Changing a nanobody against a DUF503 domain-containing protein

The target, a DUF503 domain-containing protein: MTLATLRLELRVGNCESLREKRRRMQAIMSKLRQHFNVSITEDGRIDDPAHALLIVAVVGRTRRDTRETLDRVADAVAAYPRAELLSQVITEV

The starting nanobody, numbered sequentially along its chain: QVQLVESGGGLVQAGGSLRLSCAVSGRTSSVKAVGWFRQAPGKEREFVAGIGWIIGFTYVADSAKGRFTISRDNAKNSVYLQMDSLKPEDTALYYCAAGEKKANGGFRRESDYAYWGQGTQVTVSS

Co-folded model of the target and the binder:
């Protein structure tokens, strides 16, 4: 049994307000939860209209399975047009 | 290696519609996004629309917004560009392309795409 986390840093450009940034972040988190069996939350920069930090957690049978899932999550986020993926870091617990 | 084959181009009158198809084959598990680009004679190739390969997030360039729709069929590994309300300005060679590398800008730039099709001609007469 393996637990792994993925930390994602995003630039959320062209937002007119913090409300709009938060709406975009809720939309992407909702889509990720629909496509992946993962747990997701924001981890800071809640009051920054231009940036966001996401933490994604997954449990699995093997390190390969958890890493593969988190890699696919990162790939999905990289294709999201309303934010730019700046960094991604996987940590195995 | 990824291969892309476009189809569905042709001659159509202004105001008409066409549906372009892009069949994606080869190492499709490495694909992160598919995009459509176009190049009119004497102009630079420009982004038209893109779709995420894993989650189908879509983006359509301002010049085509409201007229073009991008979609995909996962079972057929295919991406479609529905082009409605066509104008003579839409006349171009249309390419589909696949992004494999991580891209920081959401796969909107030509440099984000590593694999390209041969192109399909769309001609819109007035």
């Amino acid at each position: 049994m393996t637990l792994a986390t993925l930390r994602l840093e995003l630039r959320v450009g062209n937002c007119e307000s913090l409300r709009e940034k938060r709406r975009r972040m809720q939309a992407i988190m909702s889509k990720l939860r629909q496509h992946f069996n993962v747990s997701i939350t924001e981890d800071g920069r809640i009051d920054d209209p231009a940036h966001a930090l996401l933490i994604v957690a997954v449990v699995g049978r093997t390190r390969r399975d958890t890493r593969e899932t988190l890699d696919r999550v990162a790939d999905a986020v990289a294709a999201y047009p309303r934010a730019e993926l700046l960094s991604q870091v996987i940590t195995e617990v | 290696q990824v291969q892309l084959v476009e189809s569905g181009g042709g001659l159509v009158q202004a105001g008409g519609s066409l549906r372009l198809s892009c069949a994606v084959s080869g190492r499709t598990s490495s694909v992160k996004a598919v995009g459509w680009f176009r190049q009119a004679p004497g102009k630079e190739r420009e982004f038209v629309a893109g779709i995420g390969w894993i989650i189908g997030f879509t983006y359509v360039a301002d010049s085509a917004k409201g007229r073009f729709t991008i979609s995909r069929d996962n079972a057929k590994n295919s991406v479609y560009l529905q082009m409605d309300s066509l104008k003579p300005e839409d006349t171009a060679l249309y390419y589909c392309a696949a992004g494999e590398k991580k891209a920081n800008g959401g796969f909107r730039r030509e440099s984000d795409y590593a694999y390209w099709g041969q192109g399909t001609q769309v001609t819109v007469s007035s």

Every structure and every shift in binding described here is computed, not measured.

The binder's F57, in CDR2, lies against the target's K31, Y80 and P81, while its E100, in CDR3, makes no lasting contact. What would you expect from F57→W with E100→V? Expect stronger predicted binding, and this mutant becomes the current lead. W57 keeps those partners, adds the target's I28 and A79, and hydrogen-bonds to the backbone of A76. V100 stays out of contact, so the larger ring and its NH are the likelier cause, though neither change is tested alone.

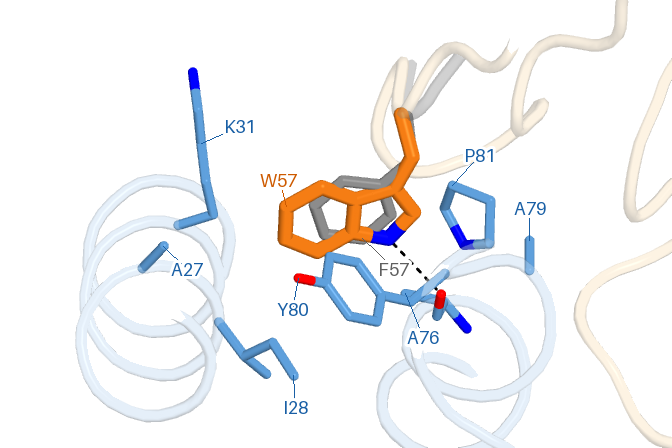
F57→W among the target's I28, K31, A76, A79, Y80 and P81, with the old side chain gray, the new one orange and the target blue. In every panel, a dashed line is a polar contact in that particular model; some don't hold up in repeat predictions, and the text doesn't count them.

In CDR3, G106 skims the target around A78 to P81, and F107 rests on A78 and A79. What is the predicted effect of G106→K with F107→R? Negative. K106 reaches the target's P81, but R107 only grazes A79. Alanines probably suit a ring better than a charge.

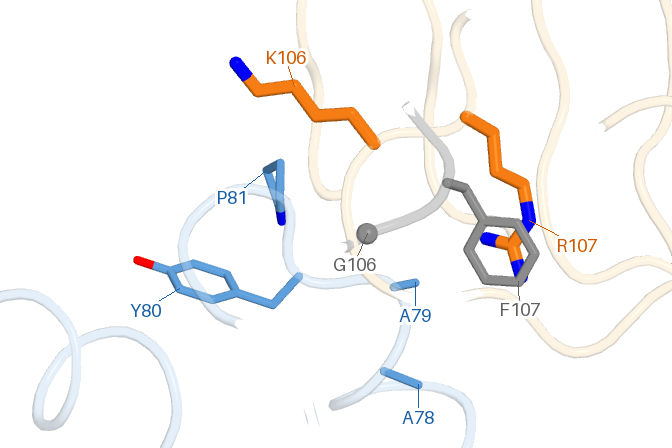
G106→K and F107→R beside the target's A78, A79, Y80 and P81.

N104, also in CDR3, touches and hydrogen-bonds to the target's E84. Is N104→Y a predicted gain, loss or neutral change? Neutral, so the current lead stays. Y104 gives up the hydrogen bond but lies against E84 and L85, perhaps an even trade.

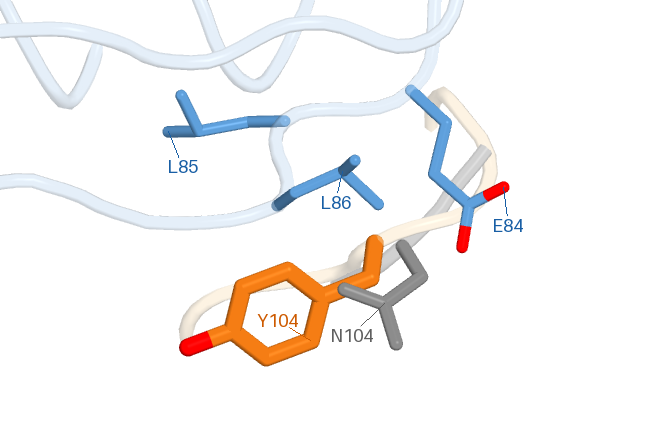
N104→Y near the target's E84, L85 and L86.

In CDR2, I55 nestles among the target's K31, L32, H35 and A76, and Y59 leans on P81. What would you expect from I55→V with Y59→R? Expect weaker predicted binding. R59 keeps P81 and hydrogen-bonds to its backbone, but V55 loses K31 and L32. Valine may be too short for this hollow.

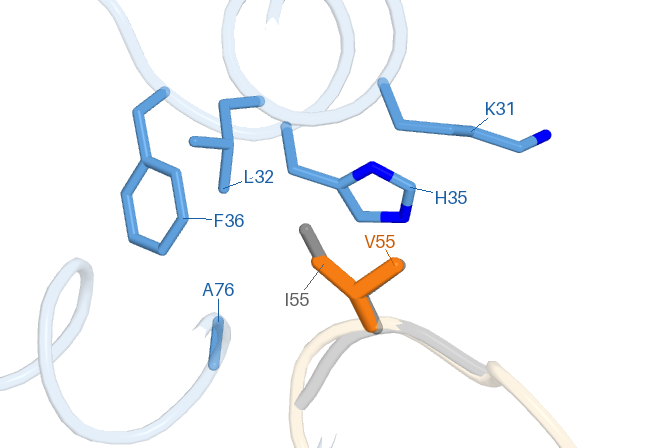
I55→V among the target's K31, L32, H35 and A76.

Return to F107, over the target's A78 and A79. What does F107→P do to predicted binding? The effect is strongly negative. P107 has no steady partner, and the binder's I54 slips off the target's D75 and A76, despite new contacts elsewhere. Proline removes the aromatic ring and may also bend the loop.

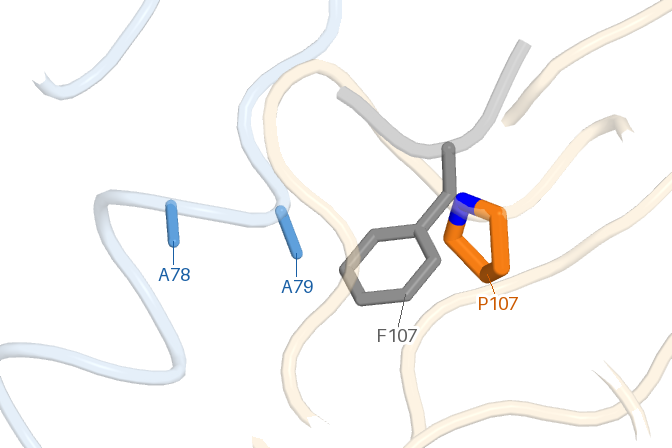
F107→P beside the target's A78 and A79.

I55 meets the target's K31, L32, H35 and A76, while G105 brushes P81, A83 and E84. How would you label I55→N with G105→V? A large predicted loss. No reliable bound arrangement emerges, so contacts cannot explain it. A polar amide in a largely nonpolar hollow is a plausible culprit, but valine could also strain CDR3.

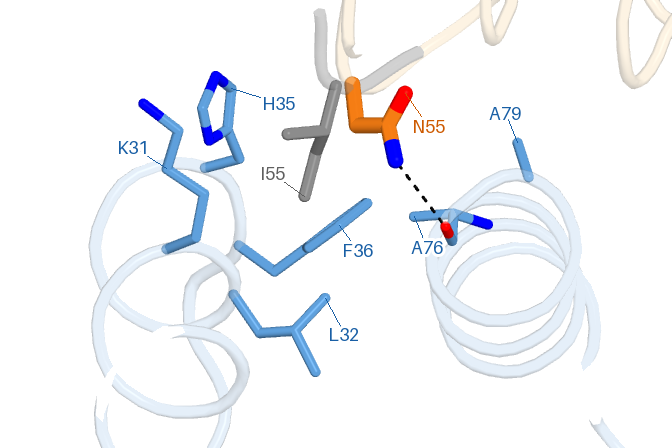
I55→N with the target's K31, L32, H35 and A76.

I54, in CDR2, touches the target's R72, D75 and A76, and its backbone hydrogen-bonds to H35. F107 covers A78 and A79. What would you expect from I54→Y with F107→W? Expect much weaker predicted binding. Y54 loses A76 and the hydrogen bond, and W107 holds only A79. Either ring may be too bulky for its place.

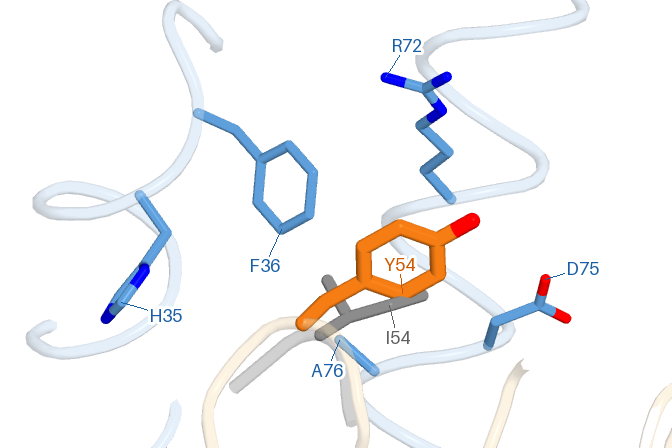
I54→Y near the target's H35, R72, D75 and A76.

G105 only brushes the target's P81, A83 and E84. What is the predicted effect of G105→H? Neutral. H105 settles against E84, which suggests room for a side chain here but little reward for merely filling it.

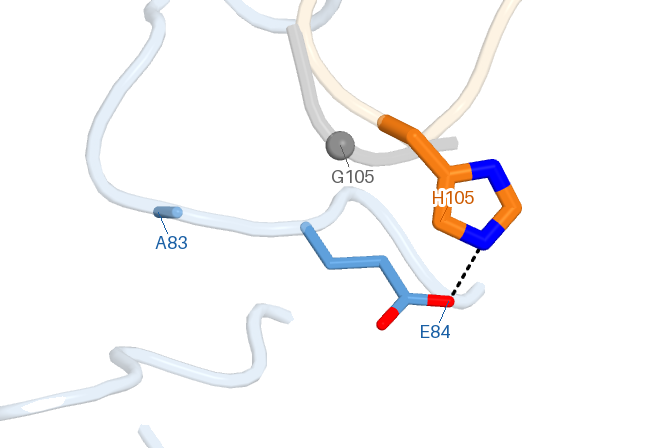
G105→H beside the target's A83 and E84.

N104 hydrogen-bonds to the target's E84, and G106 skims the stretch around A78 to P81. Is N104→E with G106→D a gain, a loss or neutral? A predicted loss. E104 leaves E84 for L86, and D106 only grazes A78 and A83. Two added acids may sit poorly near the acidic E84, though their separate effects are unknown.

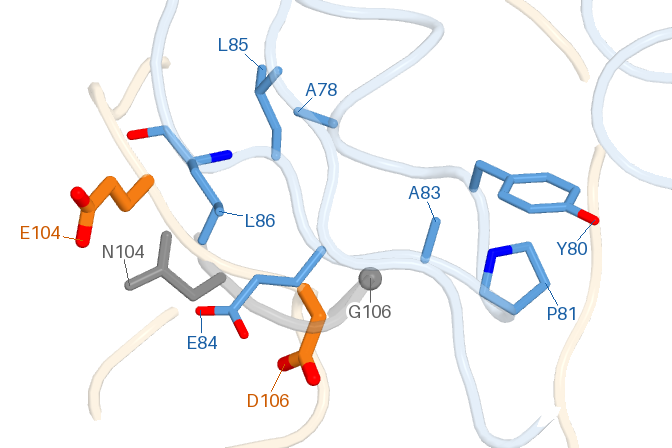
N104→E and G106→D near the target's A78, A83, E84 and L86.

K102, in CDR3, just reaches the target's Q88, and G105 lies lightly by E84. What would you expect from K102→R with G105→K? Expect stronger predicted binding, and both changes join the current lead. R102 forms salt bridges with the target's D71 and D75, hydrogen-bonds to the D71 backbone and lies along A74 and A78. K105 touches E84, and the binder's N104 and G106 gain backbone hydrogen bonds to L85 and A78, respectively. Arginine's broad charged tip, bridging neighboring acids, probably matters most, though it is not tested alone.

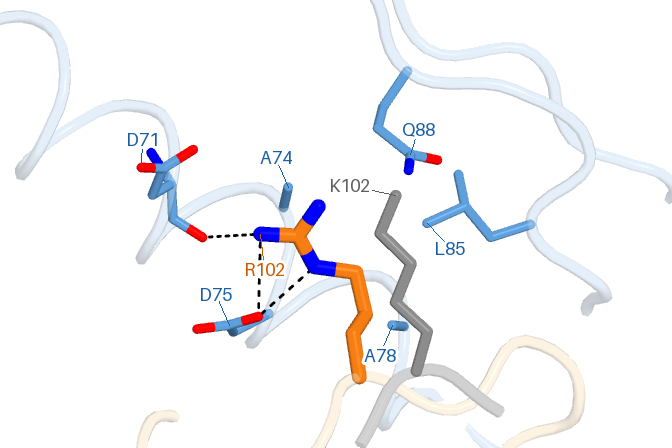
K102→R by the target's D71, A74, D75, A78 and Q88.

I54 now touches the target's F36, R72, D75 and A76, while W57 spans I28, K31 and A79 to P81 and hydrogen-bonds to A76. What is the predicted effect of I54→L with W57→M? Strongly negative. L54 loses D75 and A76. M57 picks up A27 but gives up A79, P81 and the hydrogen bond, and the binder's I55 comes away from K31 and L32. Shape seems to count here as well as greasiness.

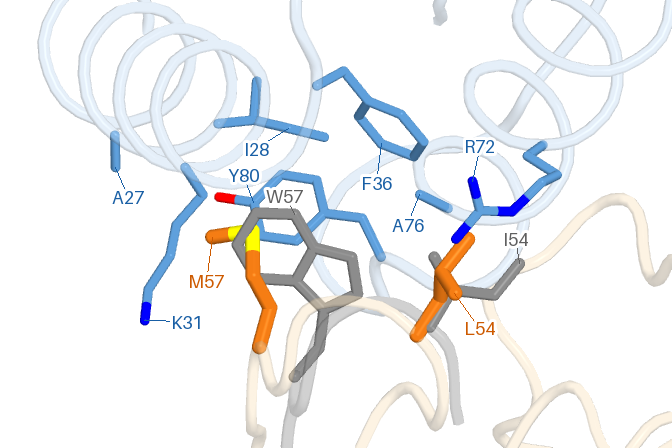
I54→L and W57→M among the target's A27, I28, K31, F36, R72, A76 and Y80.

With W57 in that same niche and K105 against the target's E84, how would you label W57→S with K105→G? A large predicted loss. S57 only skims A79 to P81, G105 has no steady contact, and the binder's I55 loses L32. Earlier leads managed with glycine at 105, so the missing ring is the likelier cause.

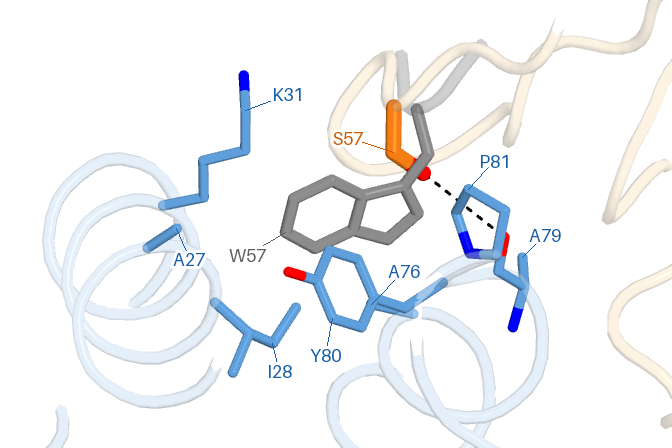
W57→S among the target's I28, K31, A76, A79, Y80 and P81.

N104 now holds the target's L85 backbone to backbone. What would you expect from N104→D? Expect roughly unchanged predicted binding, with no new lead. D104 brings a like charge near the target's E84, and the binder's G106 loses its bond to A78, yet the link to L85 survives. That link needs no particular side chain, which may explain the tolerance.

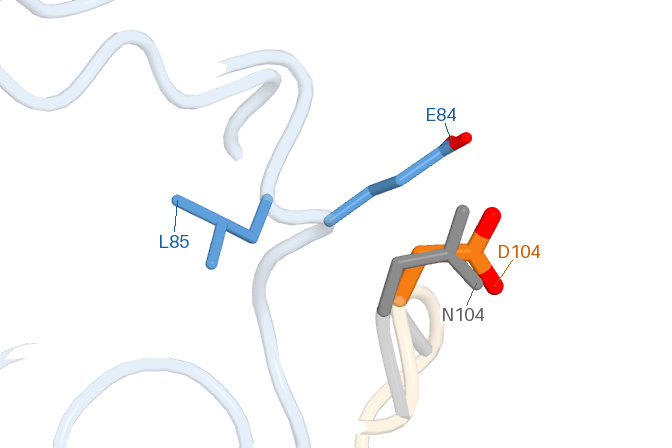
N104→D beside the target's E84 and L85.

I54 sits against the target's F36, R72, D75 and A76, and Y59 against P81. What is the predicted effect of I54→V with Y59→K? Negative. K59 still touches P81, but V54 loses R72 and D75. The shorter side chain may underfill its place, and lysine may cover proline less well than a ring does.

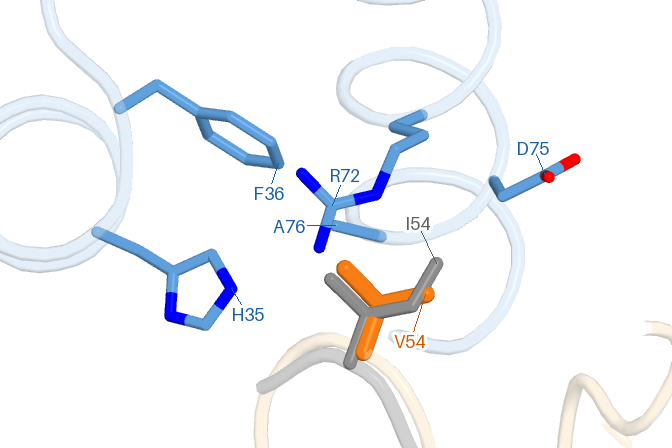
I54→V among the target's F36, R72, D75 and A76.

In the current lead, F107 rests on the target's A79 alone. Gain, loss or neutral for F107→Y? A predicted gain, and this mutant takes over as the current lead. Y107 covers both A78 and A79, although the binder's G106 loses its backbone bond to A78. The ring may sit better, but the contacts show no specific role for the hydroxyl.

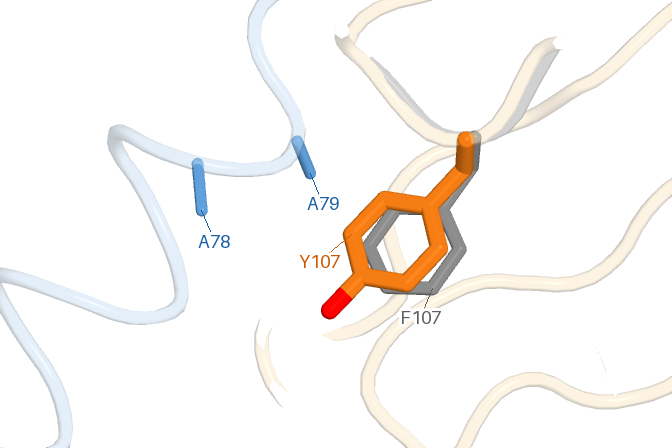
F107→Y over the target's A78 and A79.

K32, in CDR1, forms a salt bridge with the target's D75, and A103, in CDR3, grazes A78. What would you expect from K32→Y with A103→P? Expect weaker predicted binding. Y32 touches D75, A78 and A79 but cannot form the salt bridge, P103 just reaches L85, and the binder's W57 loses A79. The added surface probably fails to repay the lost charge pair, and proline may contribute too.

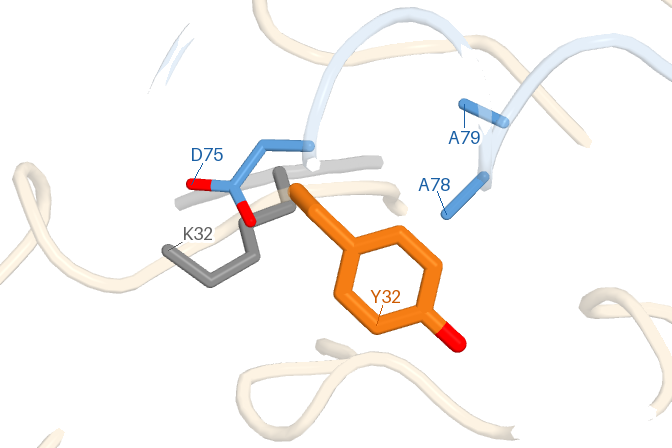
K32→Y beside the target's D75, A78 and A79.

N104 bonds to the backbone of the target's L85, and Y107 covers A78 and A79. What does N104→H with Y107→D do to predicted binding? The effect is strongly negative. Neither new residue keeps a steady contact. Since position 104 tolerates other single changes, suspicion falls mainly on the small acid replacing a ring over the alanines.

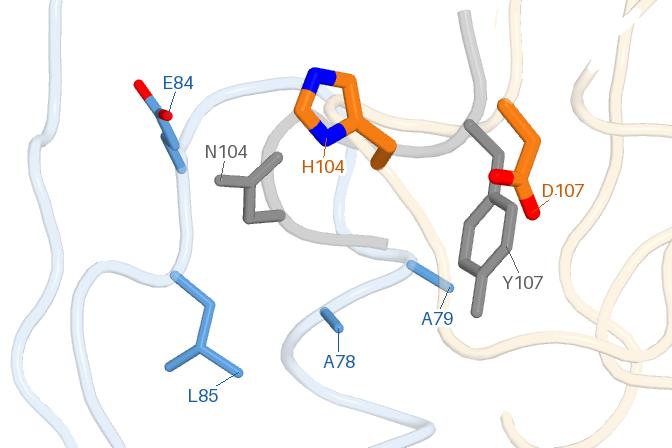
N104→H and Y107→D near the target's A78, A79, E84 and L85.

I55 occupies the hollow of the target's K31, L32, H35 and A76, and N104 pairs with L85. How would you label I55→F with N104→G? A large predicted loss. F55 has the same neighbors and G104 keeps the backbone bond, so the contacts do not explain it. Crowding by the ring or a floppier CDR3 are both possible.

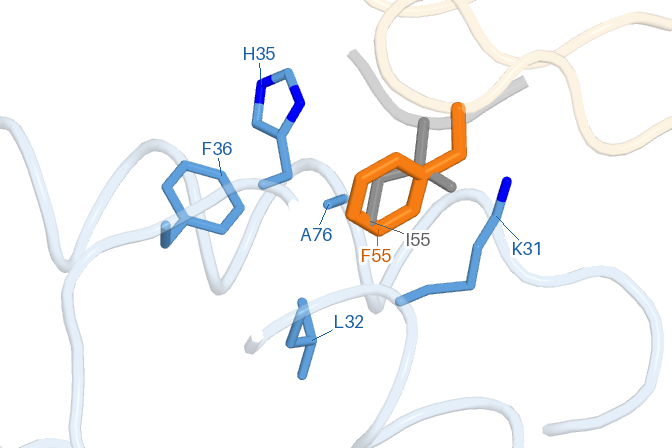
I55→F among the target's K31, L32, H35 and A76.

The best design overall carries F57→W, E100→V, K102→R, G105→K and F107→Y. It is predicted to bind far better than the starting nanobody, with a confidently modelled interface.

Its sequence: QVQLVESGGGLVQAGGSLRLSCAVSGRTSSVKAVGWFRQAPGKEREFVAGIGWIIGWTYVADSAKGRFTISRDNAKNSVYLQMDSLKPEDTALYYCAAGVKRANKGYRRESDYAYWGQGTQVTVSS

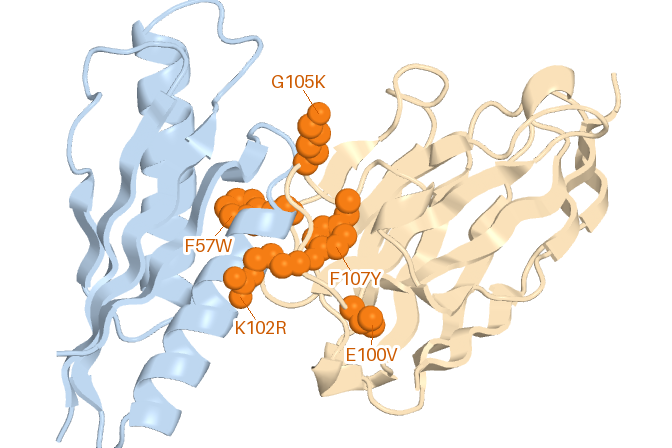
The whole final complex, with the target pale blue, the binder pale orange and the side chains that differ from the start as orange spheres.

So what does this target want? The predictions favor a close-fitting, largely nonpolar CDR2: isoleucine at 54 against the target's F36, D75 and A76, isoleucine at 55 by K31, L32, H35 and A76, and tryptophan at 57, reaching from I28 to P81 and bonding to the A76 backbone. Tyrosine at 59 covers the target's P81. They also favor positive charge facing the target's D71 and D75, supplied by the binder's R102 and K32, and tyrosine at 107 over A78 and A79. Binder positions 104 and 105 look more forgiving, with 104 holding the target's L85 through its backbone.

The predictions argue against proline or a charge at 107, resizing or reshaping either isoleucine, shrinking W57 and giving up the K32 salt bridge. Apart from proline at 107, those warnings come from paired changes, so the blame on any one residue remains an inference.